# Side-chain choices in a minibinder against bacterial thioredoxin

The target was bacterial thioredoxin.

Target sequence: MTTRDLTAAQFNETIQSSDMVLVDYWASWCGPCRAFAPTFAESSEKHPDVVHAKVDTEAERELAAAAQIRSIPTIMAFKNGKLLFNQAGALPPAALESLVQQLKAYEVEAGEATTQNGRAQQA

Starting binder sequence: SKEKIKLFIKMYKQFLKYREEHEKDFKEHMREKKERGEIDDDDEDYDYYQPPDPKEYLLFLLKILIFELNQ

A model of the two together, with the target as the first chain:
Amino acid sequence: MTTRDLTAAQFNETIQSSDMVLVDYWASWCGPCRAFAPTFAESSEKHPDVVHAKVDTEAERELAAAAQIRSIPTIMAFKNGKLLFNQAGALPPAALESLVQQLKAYEVEAGEATTQNGRAQQA
Amino acid sequence: SKEKIKLFIKMYKQFLKYREEHEKDFKEHMREKKERGEIDDDDEDYDYYQPPDPKEYLLFLLKILIFELNQ
């Protein structure tokens, strides 16, 4: 649907309560961050099953530091609370779309997540 | 195919351009903070900056390309 702005207080709950989450770390002074924002927003409309979250690194300095953000934009992808991708640099639309498809196709290697995550197997 | 390779090269060139722009924006931002008295010359904020590694980004793009070719 649309992107969401996350604060440090909301971050862990969002990651834990959502199946798939993409996080865009940005700041207003960053030209490439502003250039990437439309691509991220368009992806959020195409993929309502994936949470598209934005973290303003100027407003959420402790969160950015804990995540070890050293340059922006940085894109992280979580599935079932597990960090699967961490890539600094703006992504072109095709690369972001491919990342989303890889995220959807990824099966968690912990075994238990693979065998019990999929409510579909019980059908 | 030739079309996917051209797209790959274009994406990498765009990344290098954005990488330079980000570094410029970061330096300007830090200069403005220094003018406001929010940091000084050896402030820890300057030490944490690390521009995106071109080799890591290239590997990421190669993974994208391989994924696309397998579809």
């Amino acid at each position: 649907m649309t992107t969401r702005d996350l604060t440090a207080a909301q971050f862990n709950e969002t990651i834990q309560s959502s199946d798939m989450v993409l996080v865009d770390y940005w700041a207003s002074w960053c030209g490439p961050c502003r250039a990437f924002a439309p691509t991220f927003a368009e992806s959020s409309e195409k993929h309502p099953d994936v949470v598209h979250a934005k973290v303003d690194t100027e407003a959420e300095r402790e969160l950015a530091a804990a995540a070890q953000i050293r340059s922006i934009p940085t894109i992280m992808a979580f599935k079932n609370g597990k960090l699967l991708f961490n890539q600094a640099g703006a992504l072109p639309p095709a690369a972001l779309e491919s990342l989303v498809q890889q995220l959807k196709a990824y099966e968690v290697e912990a075994g238990e997540a693979t065998t019990q995550n999929g409510r579909a197997q019980q059908a | 195919s030739k079309e996917k390779i051209k797209l790959f090269i274009k994406m990498y060139k765009q990344f290098l351009k954005y990488r330079e722009e980000h570094e410029k924006d970061f330096k300007e931002h830090m200069r403005e903070k220094k003018e406001r008295g929010e940091i000084d010359d050896d402030d820890e904020d300057y030490d944490y900056y690390q521009p995106p590694d071109p080799k890591e980004y290239l590997l990421f793009l190669l993974k994208i390309l391989i994924f696309e070719l397998n579809q």

Every structure and outcome described here was predicted by computer, and none was measured in the laboratory.

## The first helix and the surface around target Trp29 and Pro32

The first variant carried F26I/Y48Q. Phe26, in the binder's first helix, rested against target Trp29, while Tyr48, in the binder's loop, only grazed target Ile69 and Arg70.

Predicted binding was essentially unchanged, and the starting design remained the parent sequence, the one on which the next variant was built. Ile26 and Gln48 kept the same contacts, with some shifts in packing elsewhere. An aliphatic side chain could apparently stand in for the ring at position 26.

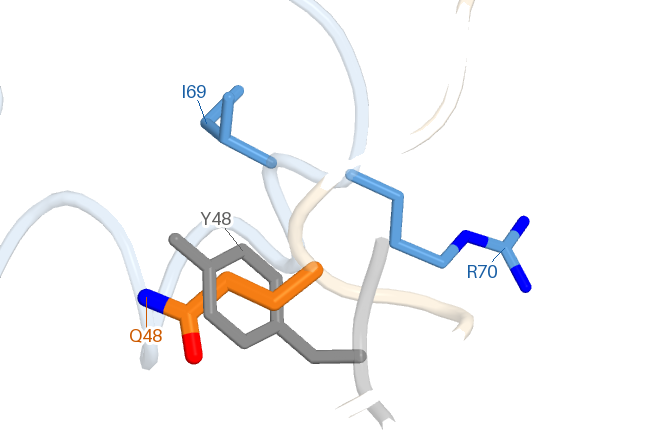
The Y48Q mutation beside target Ile69 and Arg70, with the old side chain in gray, the new one in orange and target residues in blue. Throughout, dashed lines are the polar contacts of just the one model drawn; the description keeps to bonds found in a majority of the models.

Y18D replaced a first-helix tyrosine that lay across target Pro32, Ala35 and Ala90. Predicted affinity rose, and the mutation entered the parent sequence.

Of those target residues, Asp18 touched only Pro32, so the contacts did not explain the gain. A short or acidic side chain may have suited this position better than a bulky ring.

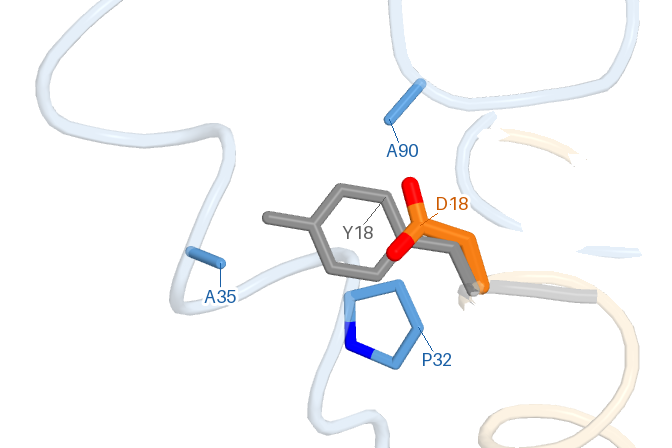
The Y18D mutation with target Pro32, Ala35 and Ala90.

D18Q/D47Y changed that aspartate, still against target Pro32, together with binder Asp47, a loop residue with no lasting target contact. Predicted binding was reduced, and both aspartates stayed.

Gln18 still met target Pro32, and Tyr47 found no steady partner, but binder Met11, Glu21 and Asp25 lost packing against target Ala94, Gly31 and Cys30, respectively. The result fitted a preference for a short acid at position 18, although D47Y could also have been responsible.

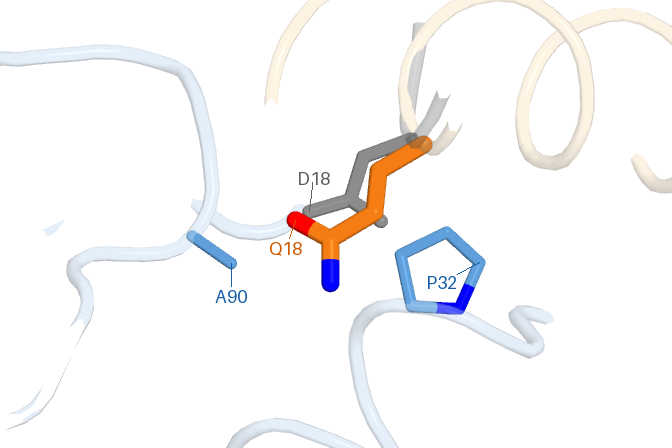
The D18Q mutation with target Pro32 and Ala90.

## The second helix and the loop leading into it

In the binder's second helix, F60N/E68L altered a phenylalanine lying against target Gln87 and Leu91 and a glutamate hydrogen-bonded to target Ser98. The pair was expected to hurt binding and was not kept.

Asn60 barely reached target Gln87, while Leu68 sat against target Ser98 with a side chain unable to hydrogen-bond. New contacts elsewhere, including binder Ile64 against target Phe85, did not make up the difference. Either the lost hydrophobic cover over target Leu91 or the lost hydrogen bond could have caused the drop.

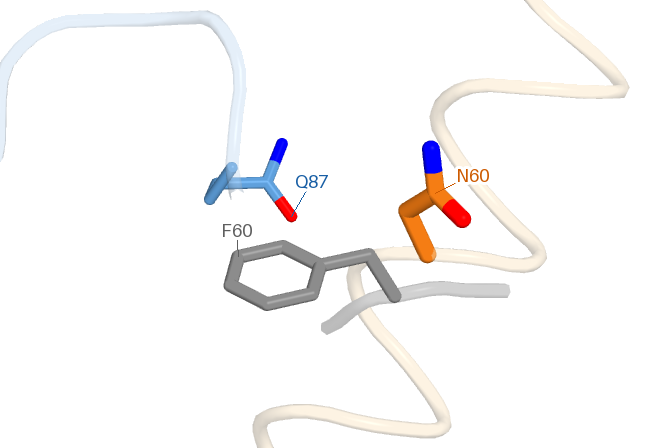
The F60N mutation near target Gln87, with the old binder superimposed on the new pose.

D45E lengthened an acidic residue in the binder's loop that had no regular contact with the target. Predicted affinity held about level, so the parent sequence retained Asp45.

Glu45 did form a salt bridge with target Arg61. Such a pair can gain little overall, because the charges give up some of their water and the side chains lose freedom, and that may have happened here.

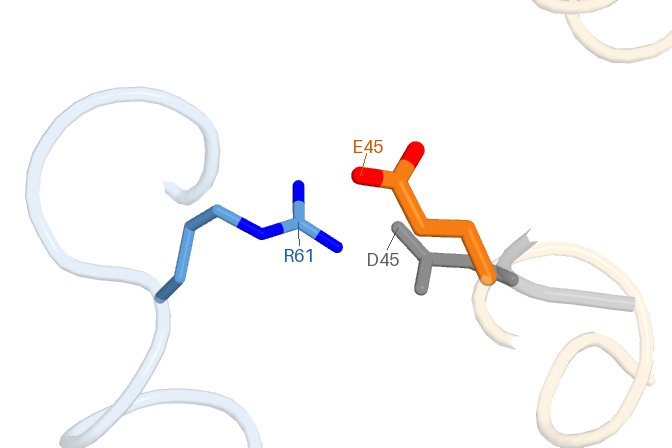
The D45E mutation with target Arg61.

The next variant, E56S/F67Y, changed binder Glu56, which brushed target Gln87, and binder Phe67, which leaned on target Gln101 and Gln102. Predicted binding improved, and both mutations were carried forward.

Ser56 hydrogen-bonded to target Gln87, and Tyr67 kept the contact with target Gln102. In the binder's loop, Tyr49 gained a hydrogen bond to target Thr57 and packing against target Ile69, although the first helix lost some packing. The short serine probably placed its polar group better than glutamate had, and tyrosine may have suited the polar glutamine surface, but neither mutation was tested alone.

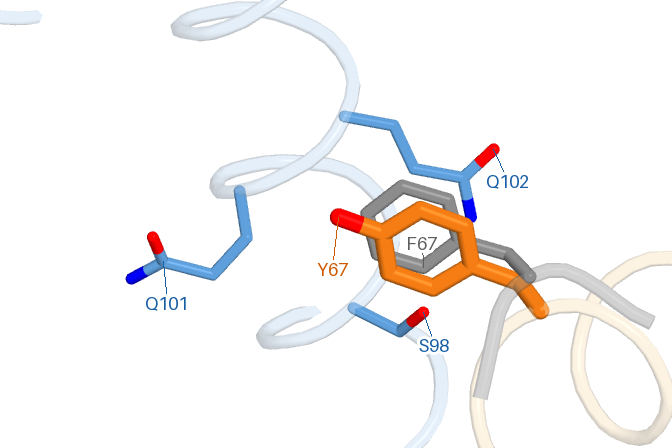
The F67Y mutation with target Ser98, Gln101 and Gln102.

K6R/Y49A combined a change at binder Lys6, which had no steady target partner, with one at binder Tyr49. That tyrosine lay against target Trp29, Ile69, Arg70 and Ile72 and hydrogen-bonded to target Thr57. Predicted affinity fell, and the variant was set aside.

Ala49 retained only the contact with target Trp29, and Arg6 remained unengaged. Binder Tyr48 picked up packing against target Thr57 and Ile69, apparently without replacing what was lost. Removal of the ring and hydroxyl at position 49 was the likelier cause.

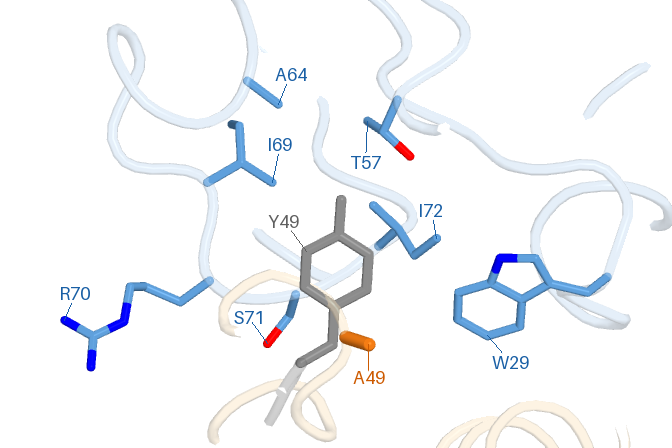
The Y49A mutation among target residues including Trp29, Thr57, Ile69, Arg70 and Ile72.

In L7M/Y57V, the binder's original Leu7 had only skimmed target Ala94, whereas its Tyr57 covered target Gly89 and hydrogen-bonded to the backbone of target Ala90. Predicted binding was greatly reduced, and the parent sequence stood.

Met7 was as peripheral as the leucine had been, and Val57 made only faint contact with target Gln87 and Ala88. Glycine leaves the backbone exposed for a flat ring to lie on, and a short, branched valine offers neither that surface nor a hydroxyl. This probably accounted for most of the loss.

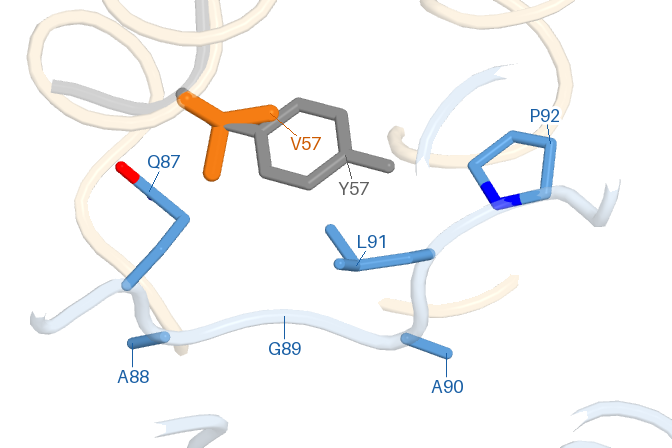
The Y57V mutation along the target segment from Gln87 to Pro92.

E68H changed only the binder glutamate that hydrogen-bonded to target Ser98. It was expected to hurt binding and was not adopted.

His68 hardly touched the serine. Histidine can form hydrogen bonds, but its ring apparently could not reproduce the reach or charge of the flexible glutamate. This single mutation also made it plausible that E68L had contributed to the earlier drop.

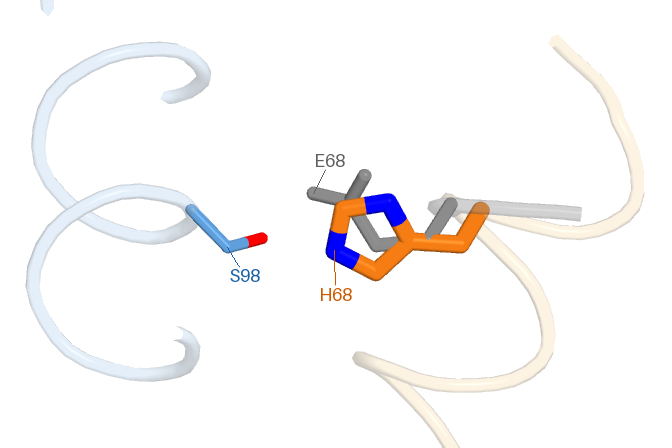
The E68H mutation with target Ser98.

## Contacts with the target's loop backbone

D25S/E68K replaced two binder acids. Asp25 rested on target Trp29 and hydrogen-bonded to the backbone of target Gly31, while Glu68 bonded to target Ser98. Predicted affinity fell sharply, and both acids were retained.

Ser25 still touched target Trp29 but lacked the backbone bond, and Lys68 scarcely met target Ser98. Target Gly31 lay at the start of a helix, where free backbone NH groups commonly favor a carboxylate. Losing both polar interactions may have explained the size of the fall, though their shares could not be separated.

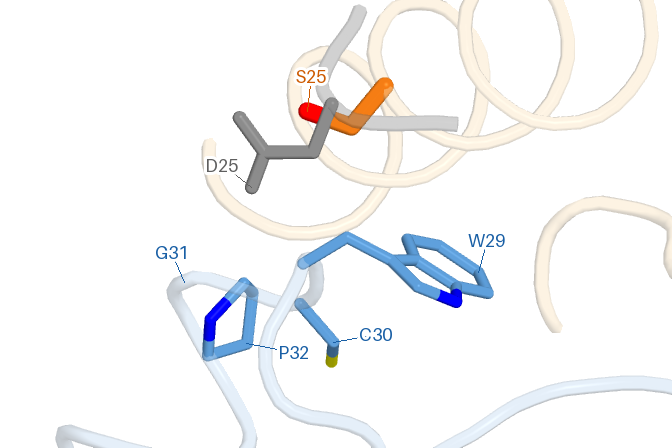
The D25S mutation with target Trp29, Cys30, Gly31 and Pro32.

Q50Y/P52Y placed two tyrosines in the binder's loop. The backbone of Gln50 had hydrogen-bonded to the backbone of target Arg70 and to target Ser71, and Pro52 had nestled against target Ser71, Ala88 and Gly89. A large reduction in predicted binding followed, and neither mutation was kept.

Tyr50 preserved the backbone bond to target Arg70. Tyr52 reached target Ile72 and Pro73 and bonded to the Ile72 backbone. Meanwhile, binder Tyr49 lost its bond to target Thr57 and its packing against target Ile69 and Arg70. The added bulk, or the loss of proline's rigidity, probably rearranged the loop at a cost greater than the new contacts repaid.

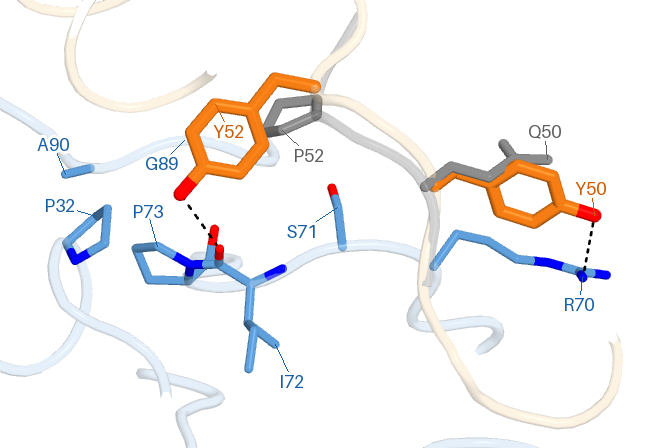
The Q50Y/P52Y mutations with target residues including Arg70, Ser71, Ile72, Pro73 and Gly89.

## The first helix and loop near target Trp29, Arg34 and Arg61

E21R/F26Y altered binder Glu21, which contacted target Pro32, and binder Phe26, which contacted target Trp29. Together the mutations were expected to help binding, and both joined the parent sequence.

Arg21 and Tyr26 kept those partners, and binder Tyr48 gained hydrogen bonds with target Ile69 and Arg70, while binder Tyr49 lost contact with target Ile72. Arg21 also came close to target Arg34, normally an unfavorable pairing of like charges. The benefit may therefore have come indirectly, through the seating of the loop, and could not be assigned to either mutation.

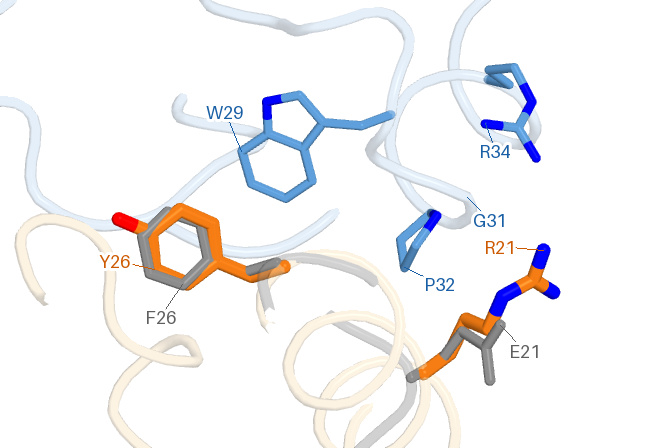
The E21R/F26Y mutations with target Trp29, Gly31, Pro32 and Arg34.

Y26W/P52I exchanged the binder tyrosine beside target Trp29 and the binder proline against target Ser71, Ala88 and Gly89. Predicted affinity fell steeply, leaving the parent sequence as it was.

Trp26 still met target Trp29, but Ile52 no longer reached target Gly89. Binder Tyr49 lost contact with target Ile69, and binder Ser56 and Tyr57 both let go of target Gln87. Both variants lacking Pro52 thus disturbed neighboring contacts, suggesting that the proline organized the loop, although each carried a second mutation.

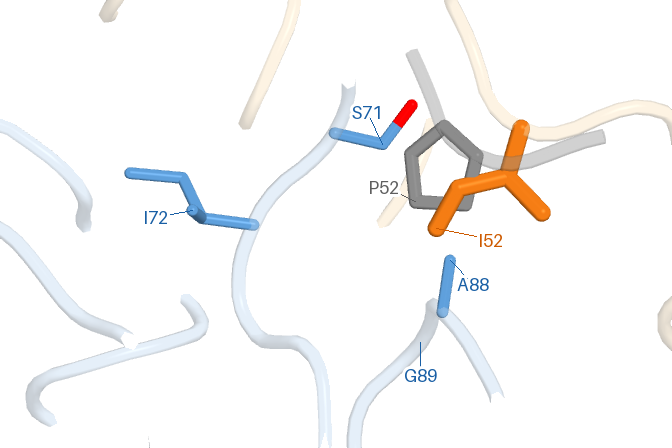
The P52I mutation with target Ser71, Ile72, Ala88 and Gly89.

K33W replaced a binder lysine that sat near the like charge of target Arg61. Predicted binding was reduced, so Lys33 stayed.

Trp33 made only glancing contact with the arginine, and binder Tyr57 lost its packing against target Gln87. Any relief of repulsion was apparently outweighed, perhaps because the large ring found little to lie against.

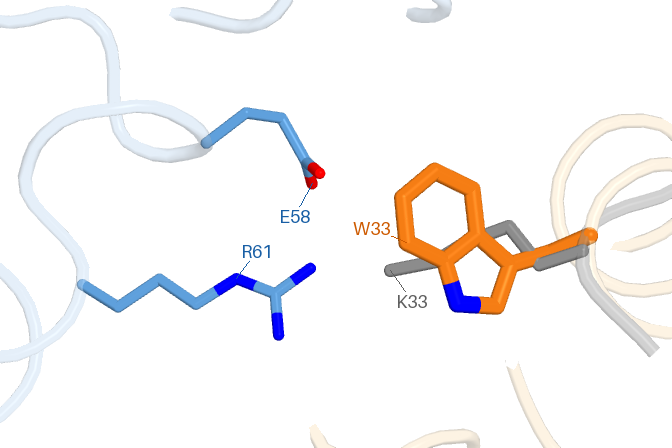
The K33W mutation with target Glu58 and Arg61.

R21Q/E23I changed binder Arg21, which touched target Pro32 near target Arg34, and binder Glu23, which had no persistent target contact. The pair made no clear difference to predicted affinity and was not carried forward.

Gln21 kept the contact with target Pro32 without the like-charge pairing, and Ile23 gained no steady partner. A positive charge at position 21 therefore seemed neither essential nor very costly.

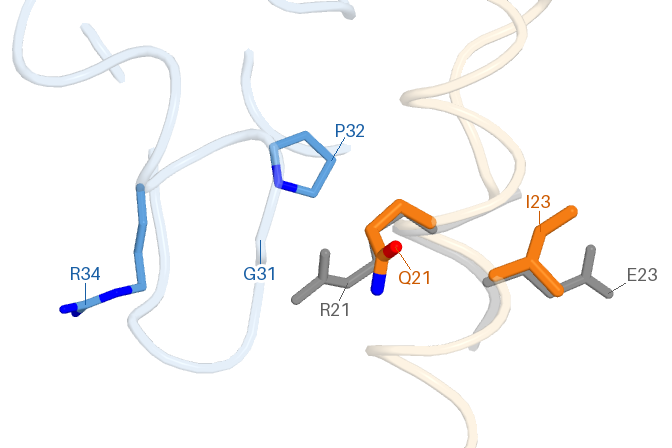
The R21Q/E23I mutations with target Gly31, Pro32 and Arg34.

H29V substituted valine for the binder histidine resting against target Trp29. Predicted affinity fell, and the histidine was retained.

Val29 still touched the tryptophan, so the contacts alone gave no explanation. A flat imidazole may have fitted the indole ring better, and valine's branched side chain is also less favorable in a helix.

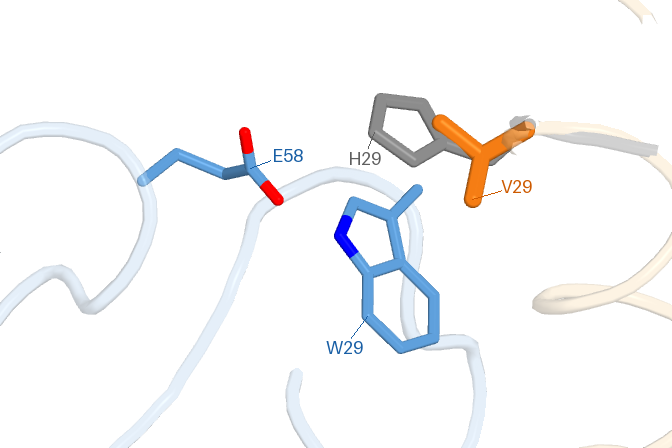
The binder's H29V mutation with target Trp29 and Glu58.

## The interface as a whole

The best design carried Y18D/E21R/F26Y/E56S/F67Y. Its predicted binding was greatly improved over the start, and its interface was modelled with confidence.

Final binder sequence: SKEKIKLFIKMYKQFLKDRERHEKDYKEHMREKKERGEIDDDDEDYDYYQPPDPKSYLLFLLKILIYELNQ

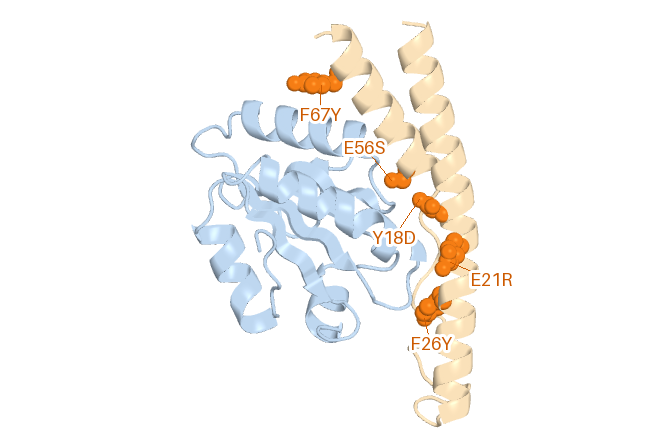
The final complex, with the target in pale blue, the binder in pale orange and side chains that differ from the start as orange spheres.

In the binder's first helix, the predictions favored His29 against target Trp29, an aspartate at position 25 for the backbone of target Gly31, and a short acid at position 18 beside target Pro32. Binder His22 bonded to the backbone of target Ile72 but was never varied. Arg21 and Tyr26 were favored as a pair, with glutamine apparently tolerated at position 21.

In the binder's loop and second helix, they favored tyrosines at positions 49 and 57, each combining ring packing with a hydrogen bond, and a proline at position 52 between them. They also favored Phe60 over target Leu91, Glu68 beside target Ser98, and the pair Ser56 and Tyr67 facing target Gln87 and Gln102. Of these preferences, only those at positions 18, 29 and 68 were supported by single mutations.

The predictions argued against shrinking the binder's aromatic residues at positions 49, 57 and 60, removing its hydrogen-bonding acids, or placing bulky side chains at positions 33 and 52. Adding a salt bridge or removing a like-charge pair was not enough to raise predicted affinity.